The target was a fasciclin domain-containing protein from an Acidimicrobiia bacterium.

Target sequence: MWEILDTCLELSKARDYVEQAGLQDLLDDIEAPMTLLAPTNDAFEQLEQSPGGSELLADDEQLRDLMERHILQGRVRSGELFADEELETFGGDVLAVDLENETIEDATVEAPDLEEGNGVVHAIDLVLLP

Starting nanobody, numbered sequentially along the chain: QVQLQESGGGLVQAGGSLRLSCAASGGEFDILIMGWFRQAPGKEREFVAASGWRGGKTYYADSVRGRFTISRDNAKNTVYLEMNSLKPEDTAVYYCAALIRNLPKSKGRVLKVFWGQGTQVTVSS

Folding the sequences together gives this model.
């Protein structure tokens, strides 16, 4: 998973925030594959420019909660992302899926099914906000 | 279309107090974050204070911590900034801003930052 985030320059902020949130070991666990809904750099820049956005992302508790909304247990490929109107996250939140517009909450998947080693990455165009 | 309207600015002597308000209106929307920026003449706009996710944790710039208090009334879609112990360096145009998601979720959904027109705060020595 980390090689995808390292080699895709559009996902470098997602990589950095996962690491800052202390979630790197969770995503490296070969025995428990995970799926990351990775917001693009532009998506994080939108949040960073909002009032208090940078402050929220610098708050470790808030950042960890936010990033856990972007993690699904198991290898969830794009066919499974849009198979049901709901997705349960690792953090325990339930994400609404719009099957007609193919969105997860407000986000569109820009690059699905990026697979390496222990997991799946989907690049999404918005941060999944609480 | 969503609009933010500030009120409560004005002229006050150093050491005085003001309360700013900012109300969001114009349709059905979900306000995720609300807060305040300010801009003095010839300076870059700077962060002042924010009320986080739906009125949760609050954040302040170091220059105002302990003197300013932000609060939020989710029922009225309104954020308040109580400004105490005002100093001449607090003189600026204060802008309300909010990260807003429109409702219902539909084609062409909007998630972006909206800005108010600004309200002048002047602190005389």
């Amino acid at each position: 998973m980390w090689e995808i985030l390292d080699t895709c320059l559009e996902l470098s902020k997602a990589r950095d925030y996962v690491e800052q949130a202390g979630l790197q070991d969770l995503l490296d666990d070969i025995e428990a594959p995970m799926t990351l809904l990775a917001p693009t750099n532009d998506a994080f820049e939108q949040l960073e420019q909002s009032p208090g956005g940078s402050e929220l992302l610098a708050d470790d508790e808030q950042l960890r909660d936010l990033m856990e909304r972007h993690i699904l247990q198991g290898r969830v490929r794009s066919g499974e992302l849009f198979a049901d109107e709901e997705l349960e996250t690792f953090g325990g939140d339930v994400l609404a899926v719009d099957l007609e517009n193919e969105t997860i909450e407000d986000a569109t998947v820009e690059a699905p099914d990026l697979e390496e080693g222990n997991g799946v990455v989907h690049a999404i165009d918005l941060v999944l906000l609480p | 279309q969503v609009q933010l309207q500030e009120s409560g600015g004005g002229l006050v002597q150093a050491g005085g107090s003001l309360r700013l308000s900012c109300a969001a209106s114009g349709g059905e929307f979900d306000i995720l974050i609300m807060g305040w920026f300010r801009q003095a003449p010839g300076k870059e706009r700077e962060f002042v204070a924010a009320s986080g996710w739906r009125g949760g944790k609050t954040y302040y710039a170091d220059s105002v911590r302990g003197r300013f208090t932000i609060s939020r009334d989710n029922a009225k879609n309104t954020v308040y900034l109580e400004m105490n112990s005002l100093k001449p360096e607090d003189t600026a145009v204060y802008y309300c801003a909010a990260l807003i998601r429109n409702l219902p979720k539909s084609k062409g959904r909007v998630l972006k930052v909206f800005w108010g027109q600004g309200t002048q705060v002047t602190v005389s020595s």

All structures and binding outcomes described here were computed, not measured.

Ala50Tyr + Trp53Met sharply weakened predicted binding relative to the starting design. In the binder's CDR2, Ala50 had rested against the target's Pro51, while Trp53 had covered target residues Leu56, Leu129 and Pro130. The variant could not be placed reliably on the target. A tyrosine may have been too large to fit beside the proline, but the two substitutions were not tested separately.

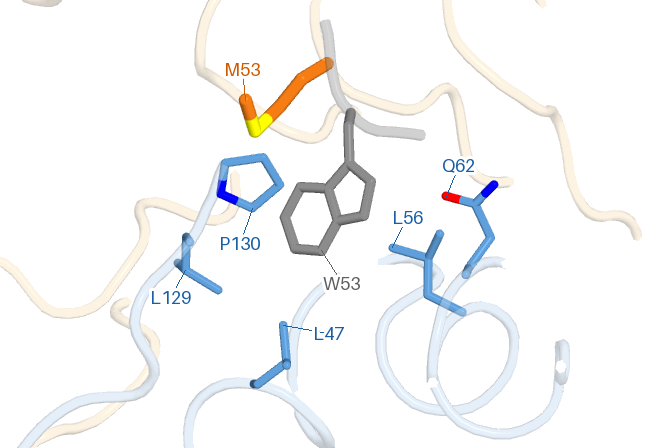
Trp53Met is overlaid on the earlier pose near Leu56, Leu129 and Pro130, with the old side chain in gray, the new one in orange and target residues in blue. Throughout, dashed lines are the polar contacts of just the one model drawn; the text follows the consensus of the predictions, so the two can differ.

The Gly35Ser variant showed a large loss of predicted affinity. Gly35, in the binder's CDR1, had only grazed the target's Pro51, yet serine left the complex without a convincing pose. Glycine has no side chain, so its value may have lain in the room it left for the proline, or in the backbone shape it allowed.

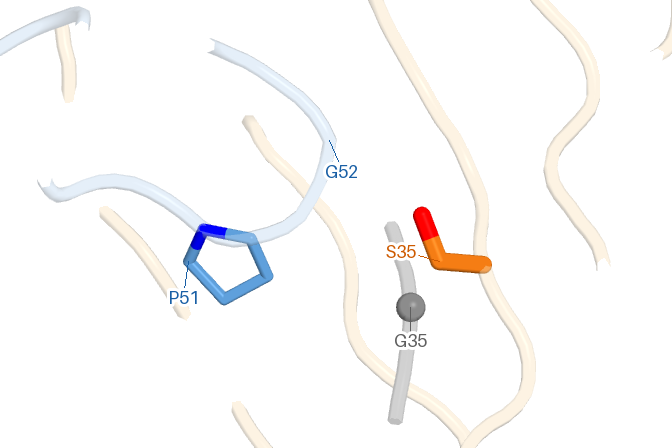
Gly35Ser is shown beside the target's Pro51 and Gly52.

Under Trp53Leu + Leu111Tyr, modelled affinity went up, and this variant became the current lead. In CDR3, Leu111 had touched the target's Leu126 and Leu129. Tyrosine kept the Leu126 contact, reached the helical residues Ala43 and Gln46, and hydrogen-bonded to the Ala43 backbone. Nearby, the binder's Leu99 gained contact with Gln46. These additions plausibly outweighed two losses: Leu53 made no lasting contact where tryptophan had, and the binder's Arg109 gave up its salt bridge to target Asp106. The pairing left each substitution's share uncertain.

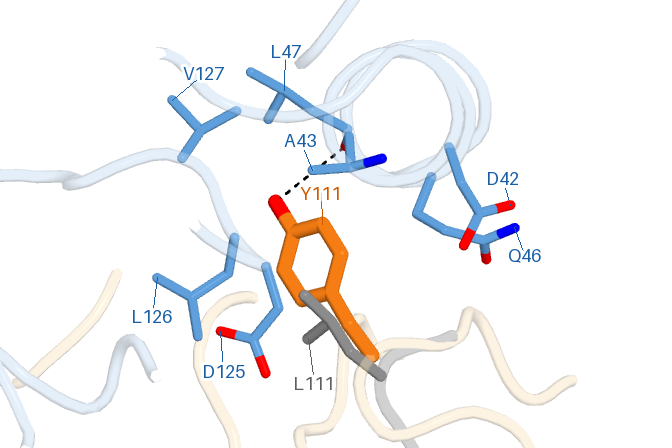
Leu111Tyr is shown among the target's Ala43, Gln46, Leu126 and Val127, with the old binder laid onto the new pose.

Benchmarked against the current lead, Leu99Phe ranked far lower for predicted binding. Leu99 of CDR3 had nestled against the target's Gln46, Leu47 and Ser50, and no dependable pose emerged with phenylalanine. Both side chains are hydrophobic, which suggested that shape mattered here and that a broad, rigid ring fitted poorly.

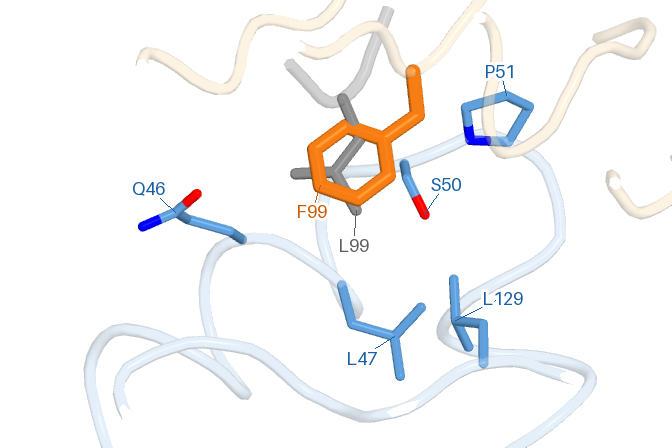
Leu99Phe is shown with the target's Gln46, Leu47 and Ser50.

In silico, the affinity of Val113Asn was about on par with the current lead, and the substitution was not kept. Val113 in CDR3 had lain against the target's Gln49 and Ser50, with its backbone hydrogen-bonded to Gln46. Asparagine kept that bond and the Ser50 contact, lost Gln49, and added a hydrogen bond to the Gln46 backbone. The binder's Leu53 and Arg54 also picked up target Leu56 and Pro130, respectively. The exchange of packing for polar contact appeared roughly even.

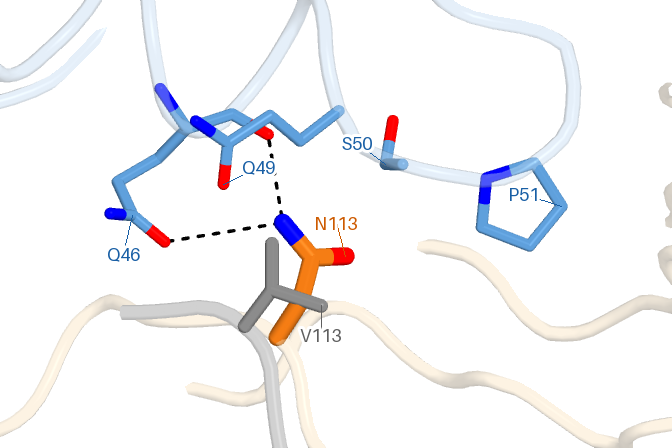
Val113Asn is shown next to the target's Gln46, Gln49 and Ser50.

The consequence of Ala50Val was much weaker predicted binding. The binder's alanine had sat directly against the target's Pro51, and with valine no credible complex was found. Even a small branched side chain seemed too much here, which also made crowding a reasonable explanation for the earlier variant carrying Ala50Tyr.

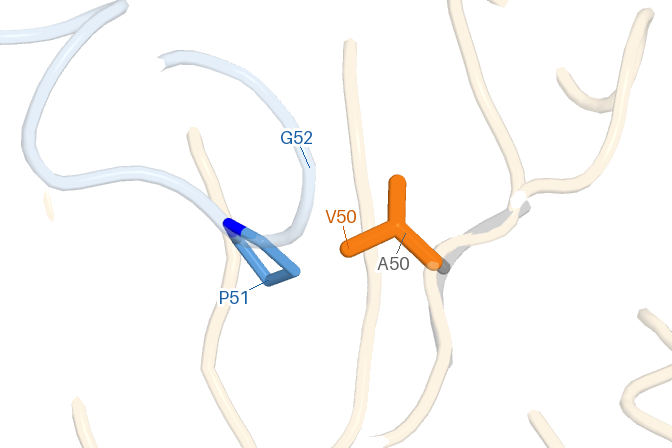
Ala50Val is overlaid on the earlier pose by the target's Pro51 and Gly52.

Gly35Arg brought a steep drop in computed affinity. The glycine's light touch on target Pro51 gave way to an uncertain pose, as it had with serine. Arginine would have needed both space and a partner for its charge, and the snug site around the proline probably offered neither.

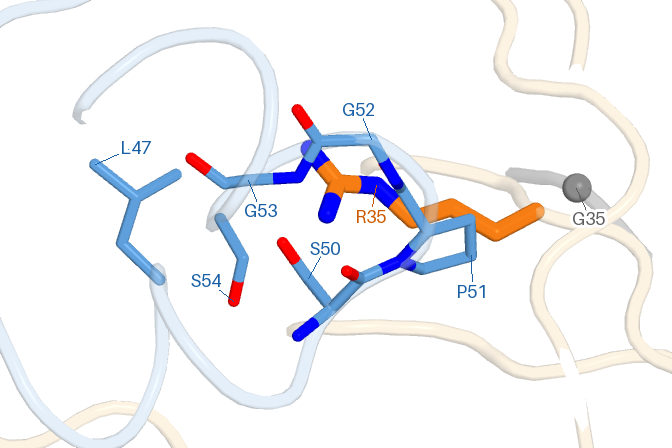
Gly35Arg is overlaid on the earlier pose near the target's Ser50, Pro51 and Gly52.

With Gly35Tyr + Lys112Gln, expected affinity fell a long way. Gly35 had been at the edge of the target's Pro51, and Lys112 in CDR3 had just brushed Gln46. Again the binding arrangement could not be resolved. Lys112Gln was never tried alone, but small, charged and aromatic replacements for Gly35 had now all accompanied the same result, pointing to a need for glycine itself.

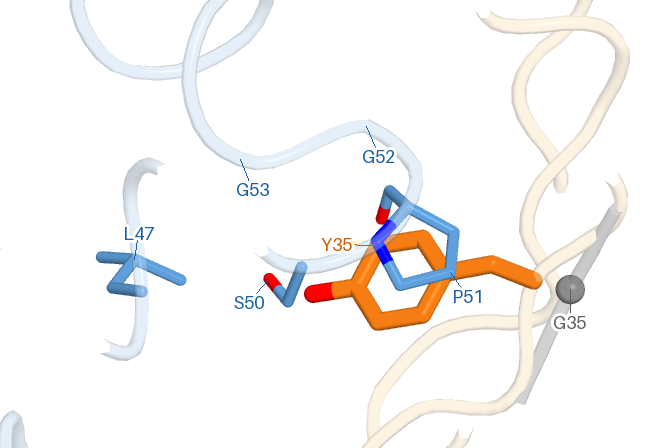
Gly35Tyr is overlaid on the earlier pose near the target's Leu47, Ser50 and Pro51.

Set against the current lead, Arg101Asn ranked lower for predicted binding. Arg101 in CDR3 had leaned on the target's Asp106, and asparagine formed a hydrogen bond there instead. The binder's Leu53 and Val110 gained contacts with target Leu56 and Leu126, respectively, but Leu99 lost Gln46 and Leu47, and Tyr111 lost Ala43. Removing a positive charge beside an aspartate, together with looser packing on the helix, probably cost more than the new bond returned.

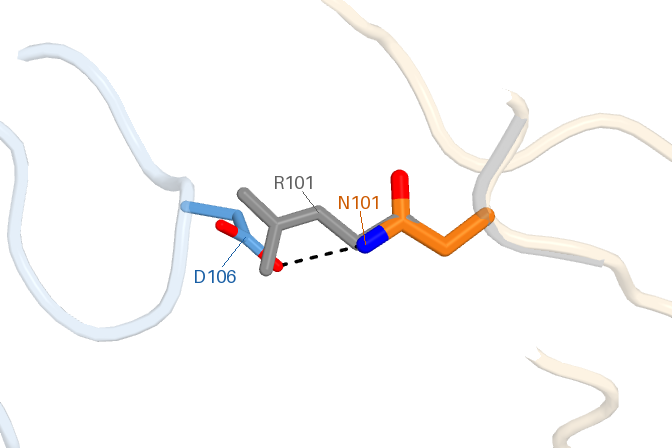
Arg101Asn is shown with the target's Asp106, with the old binder laid onto the new pose.

The computed affinity of Arg54Asn + Gly55Ser improved over the current lead, and both CDR2 substitutions were carried forward. Arg54 had only skimmed the target's Glu105, and Gly55 had made no consistent contact. Their replacements merely grazed Pro130, too little to explain the gain. Elsewhere, the binder's Tyr59 gained contact with target Gly52, and Arg101 with Leu126. The pair may therefore have acted indirectly, by adjusting how the nanobody sat.

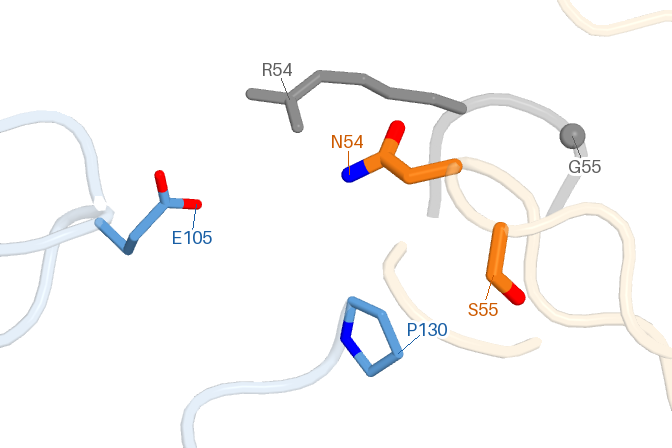
Arg54Asn + Gly55Ser is shown with the target's Glu105 and Pro130.

Lys112Glu + Val113Asn greatly weakened predicted binding. Glu112, like the lysine before it, scarcely met the target's Gln46, while Asn113 hydrogen-bonded to that residue and kept Ser50 but lost Gln49. The binder's Val110 gained target Leu126, yet Ile33 lost Leu129, Arg101 lost Leu126, and Arg109 lost a hydrogen bond to the Asp106 backbone. Because Val113Asn alone had been about neutral, though in an earlier lead, suspicion fell on the charge reversal at 112. An added negative charge may have suited this acidic target poorly.

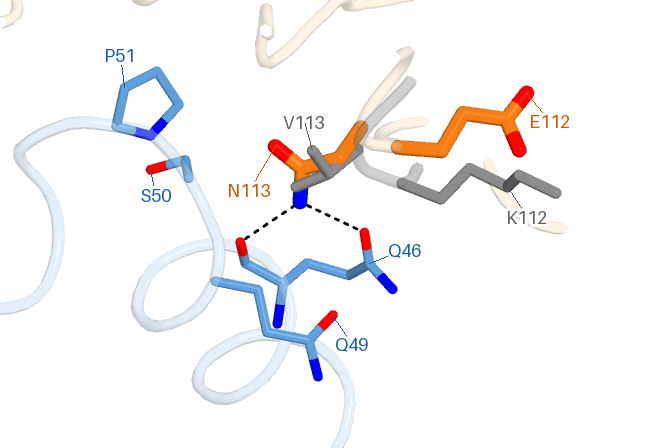
Lys112Glu + Val113Asn is shown beside the target's Gln46, Gln49 and Ser50.

The Tyr59Ile + Leu99Arg variant suffered a large loss of predicted affinity and had no trustworthy pose. Tyr59 in CDR2 had lain across the target's Gly52 and Leu56 and hydrogen-bonded to Gln62, a bond that an isoleucine side chain cannot make. Arginine at 99 put a long, charged group where leucine had fitted against Gln46, Leu47 and Ser50. Either change could have been responsible.

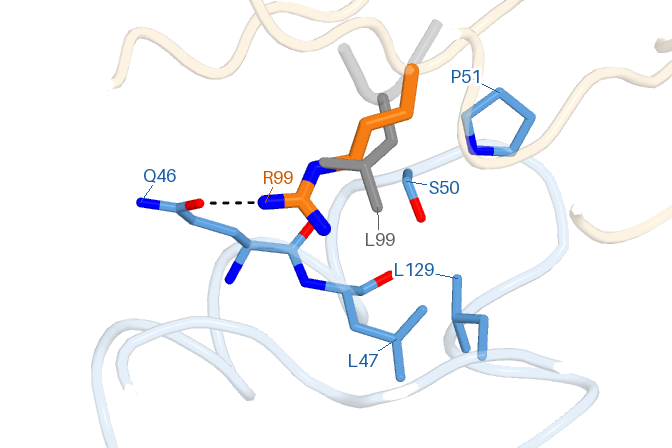
Leu99Arg is shown near the target's Gln46, Leu47 and Ser50.

Under Leu32Gln, modelled affinity rose, making this variant the current lead. Leu32 in CDR1 had contacted the target's Leu129. Glutamine preserved that contact and added a hydrogen bond to the backbone of Val127, while the binder's Lys112 settled more closely against Gln46. Glutamine probably suited the spot because its methylene groups could still cover a hydrophobic neighbor while its amide met an accessible stretch of backbone.

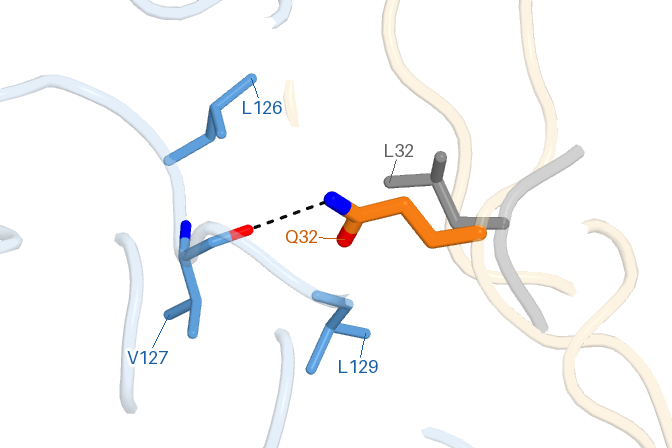
Leu32Gln is shown with the target's Leu126, Val127 and Leu129.

Compared with the current lead, Tyr111Phe ranked far lower for predicted binding. By this stage the binder's Tyr111 lay against the target's Ala43, Gln46 and Leu126, and its hydrogen bond went to the Val127 backbone. Phenylalanine retained only the Leu126 contact. Since the two residues differ by just a hydroxyl, that group seemed to anchor the ring and sustain its other contacts.

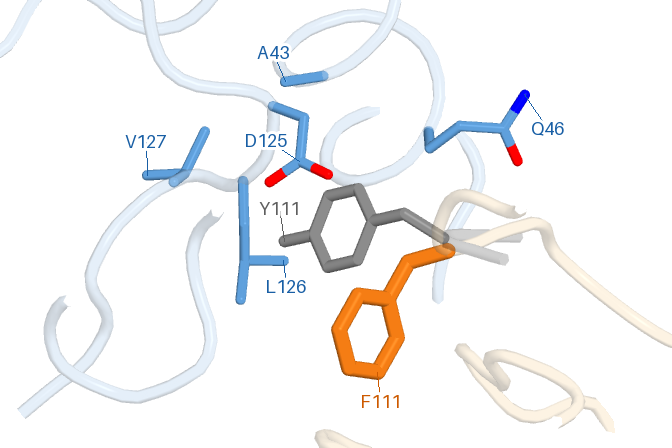
Tyr111Phe is shown among the target's Ala43, Gln46, Leu126 and Val127.

In silico, the affinity of Pro104Tyr + Lys112Ala declined relative to the current lead. Pro104 in CDR3 had touched the target's Asn101, whereas tyrosine found no stable partner. Alanine at 112 kept little of lysine's contact with Gln46. The binder's Arg101 also lost its packing on target Asp106, and Val113 its packing on Gln46. A less constrained loop or the missing lysine could each have contributed.

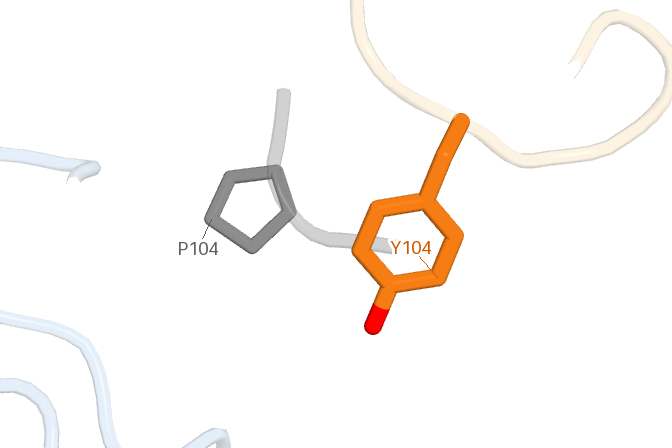
Pro104Tyr is shown with the old binder laid onto the new pose, with no target residue close enough to be drawn.

The best design overall was thus the Leu32Gln variant, carrying Leu32Gln + Trp53Leu + Arg54Asn + Gly55Ser + Leu111Tyr. Its predicted binding was far better than that of the starting nanobody, and its interface was modelled with confidence.

Final sequence: QVQLQESGGGLVQAGGSLRLSCAASGGEFDIQIMGWFRQAPGKEREFVAASGLNSGKTYYADSVRGRFTISRDNAKNTVYLEMNSLKPEDTAVYYCAALIRNLPKSKGRVYKVFWGQGTQVTVSS

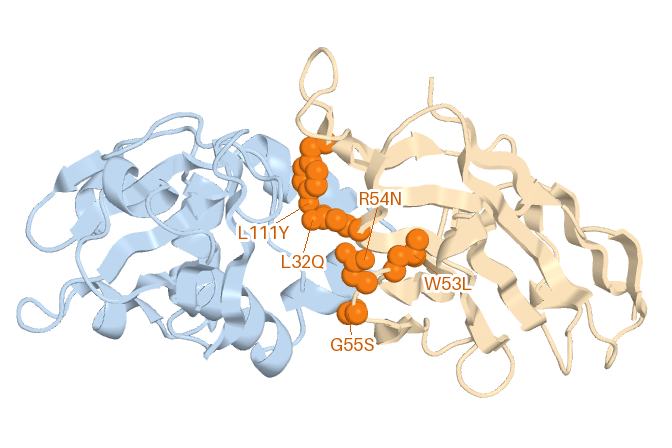
The whole final complex is shown with the target in pale blue, the binder in pale orange and the side chains that differ from the start as orange spheres.

Taken together, the predictions favored a close fit around the target's Ser50, Pro51 and Gly52. The binder's Phe37, Phe47, Ala50 and Ala97 enclosed the proline, with Gly35 apparently leaving it room. Leucine at 99 suited the adjoining helix, and Tyr59 linked target Gly52, Leu56 and Gln62, although its importance was never isolated.

Near the target's C terminus, the predictions favored side chains that combined packing with a hydrogen bond to the Val127 backbone: glutamine at binder position 32 and tyrosine at 111. The acidic patch appeared to prefer positive partners, with Arg101 forming a salt bridge to target Asp106 and Arg109 one to Asp125. Position 113 tolerated valine or asparagine, and the tryptophan at 53 was dispensable, at least alongside Tyr111. The models argued against any side chain at 35, added bulk at 50 or 99, loss of the Tyr111 hydroxyl or of Arg101 and, less certainly, a negative charge at 112.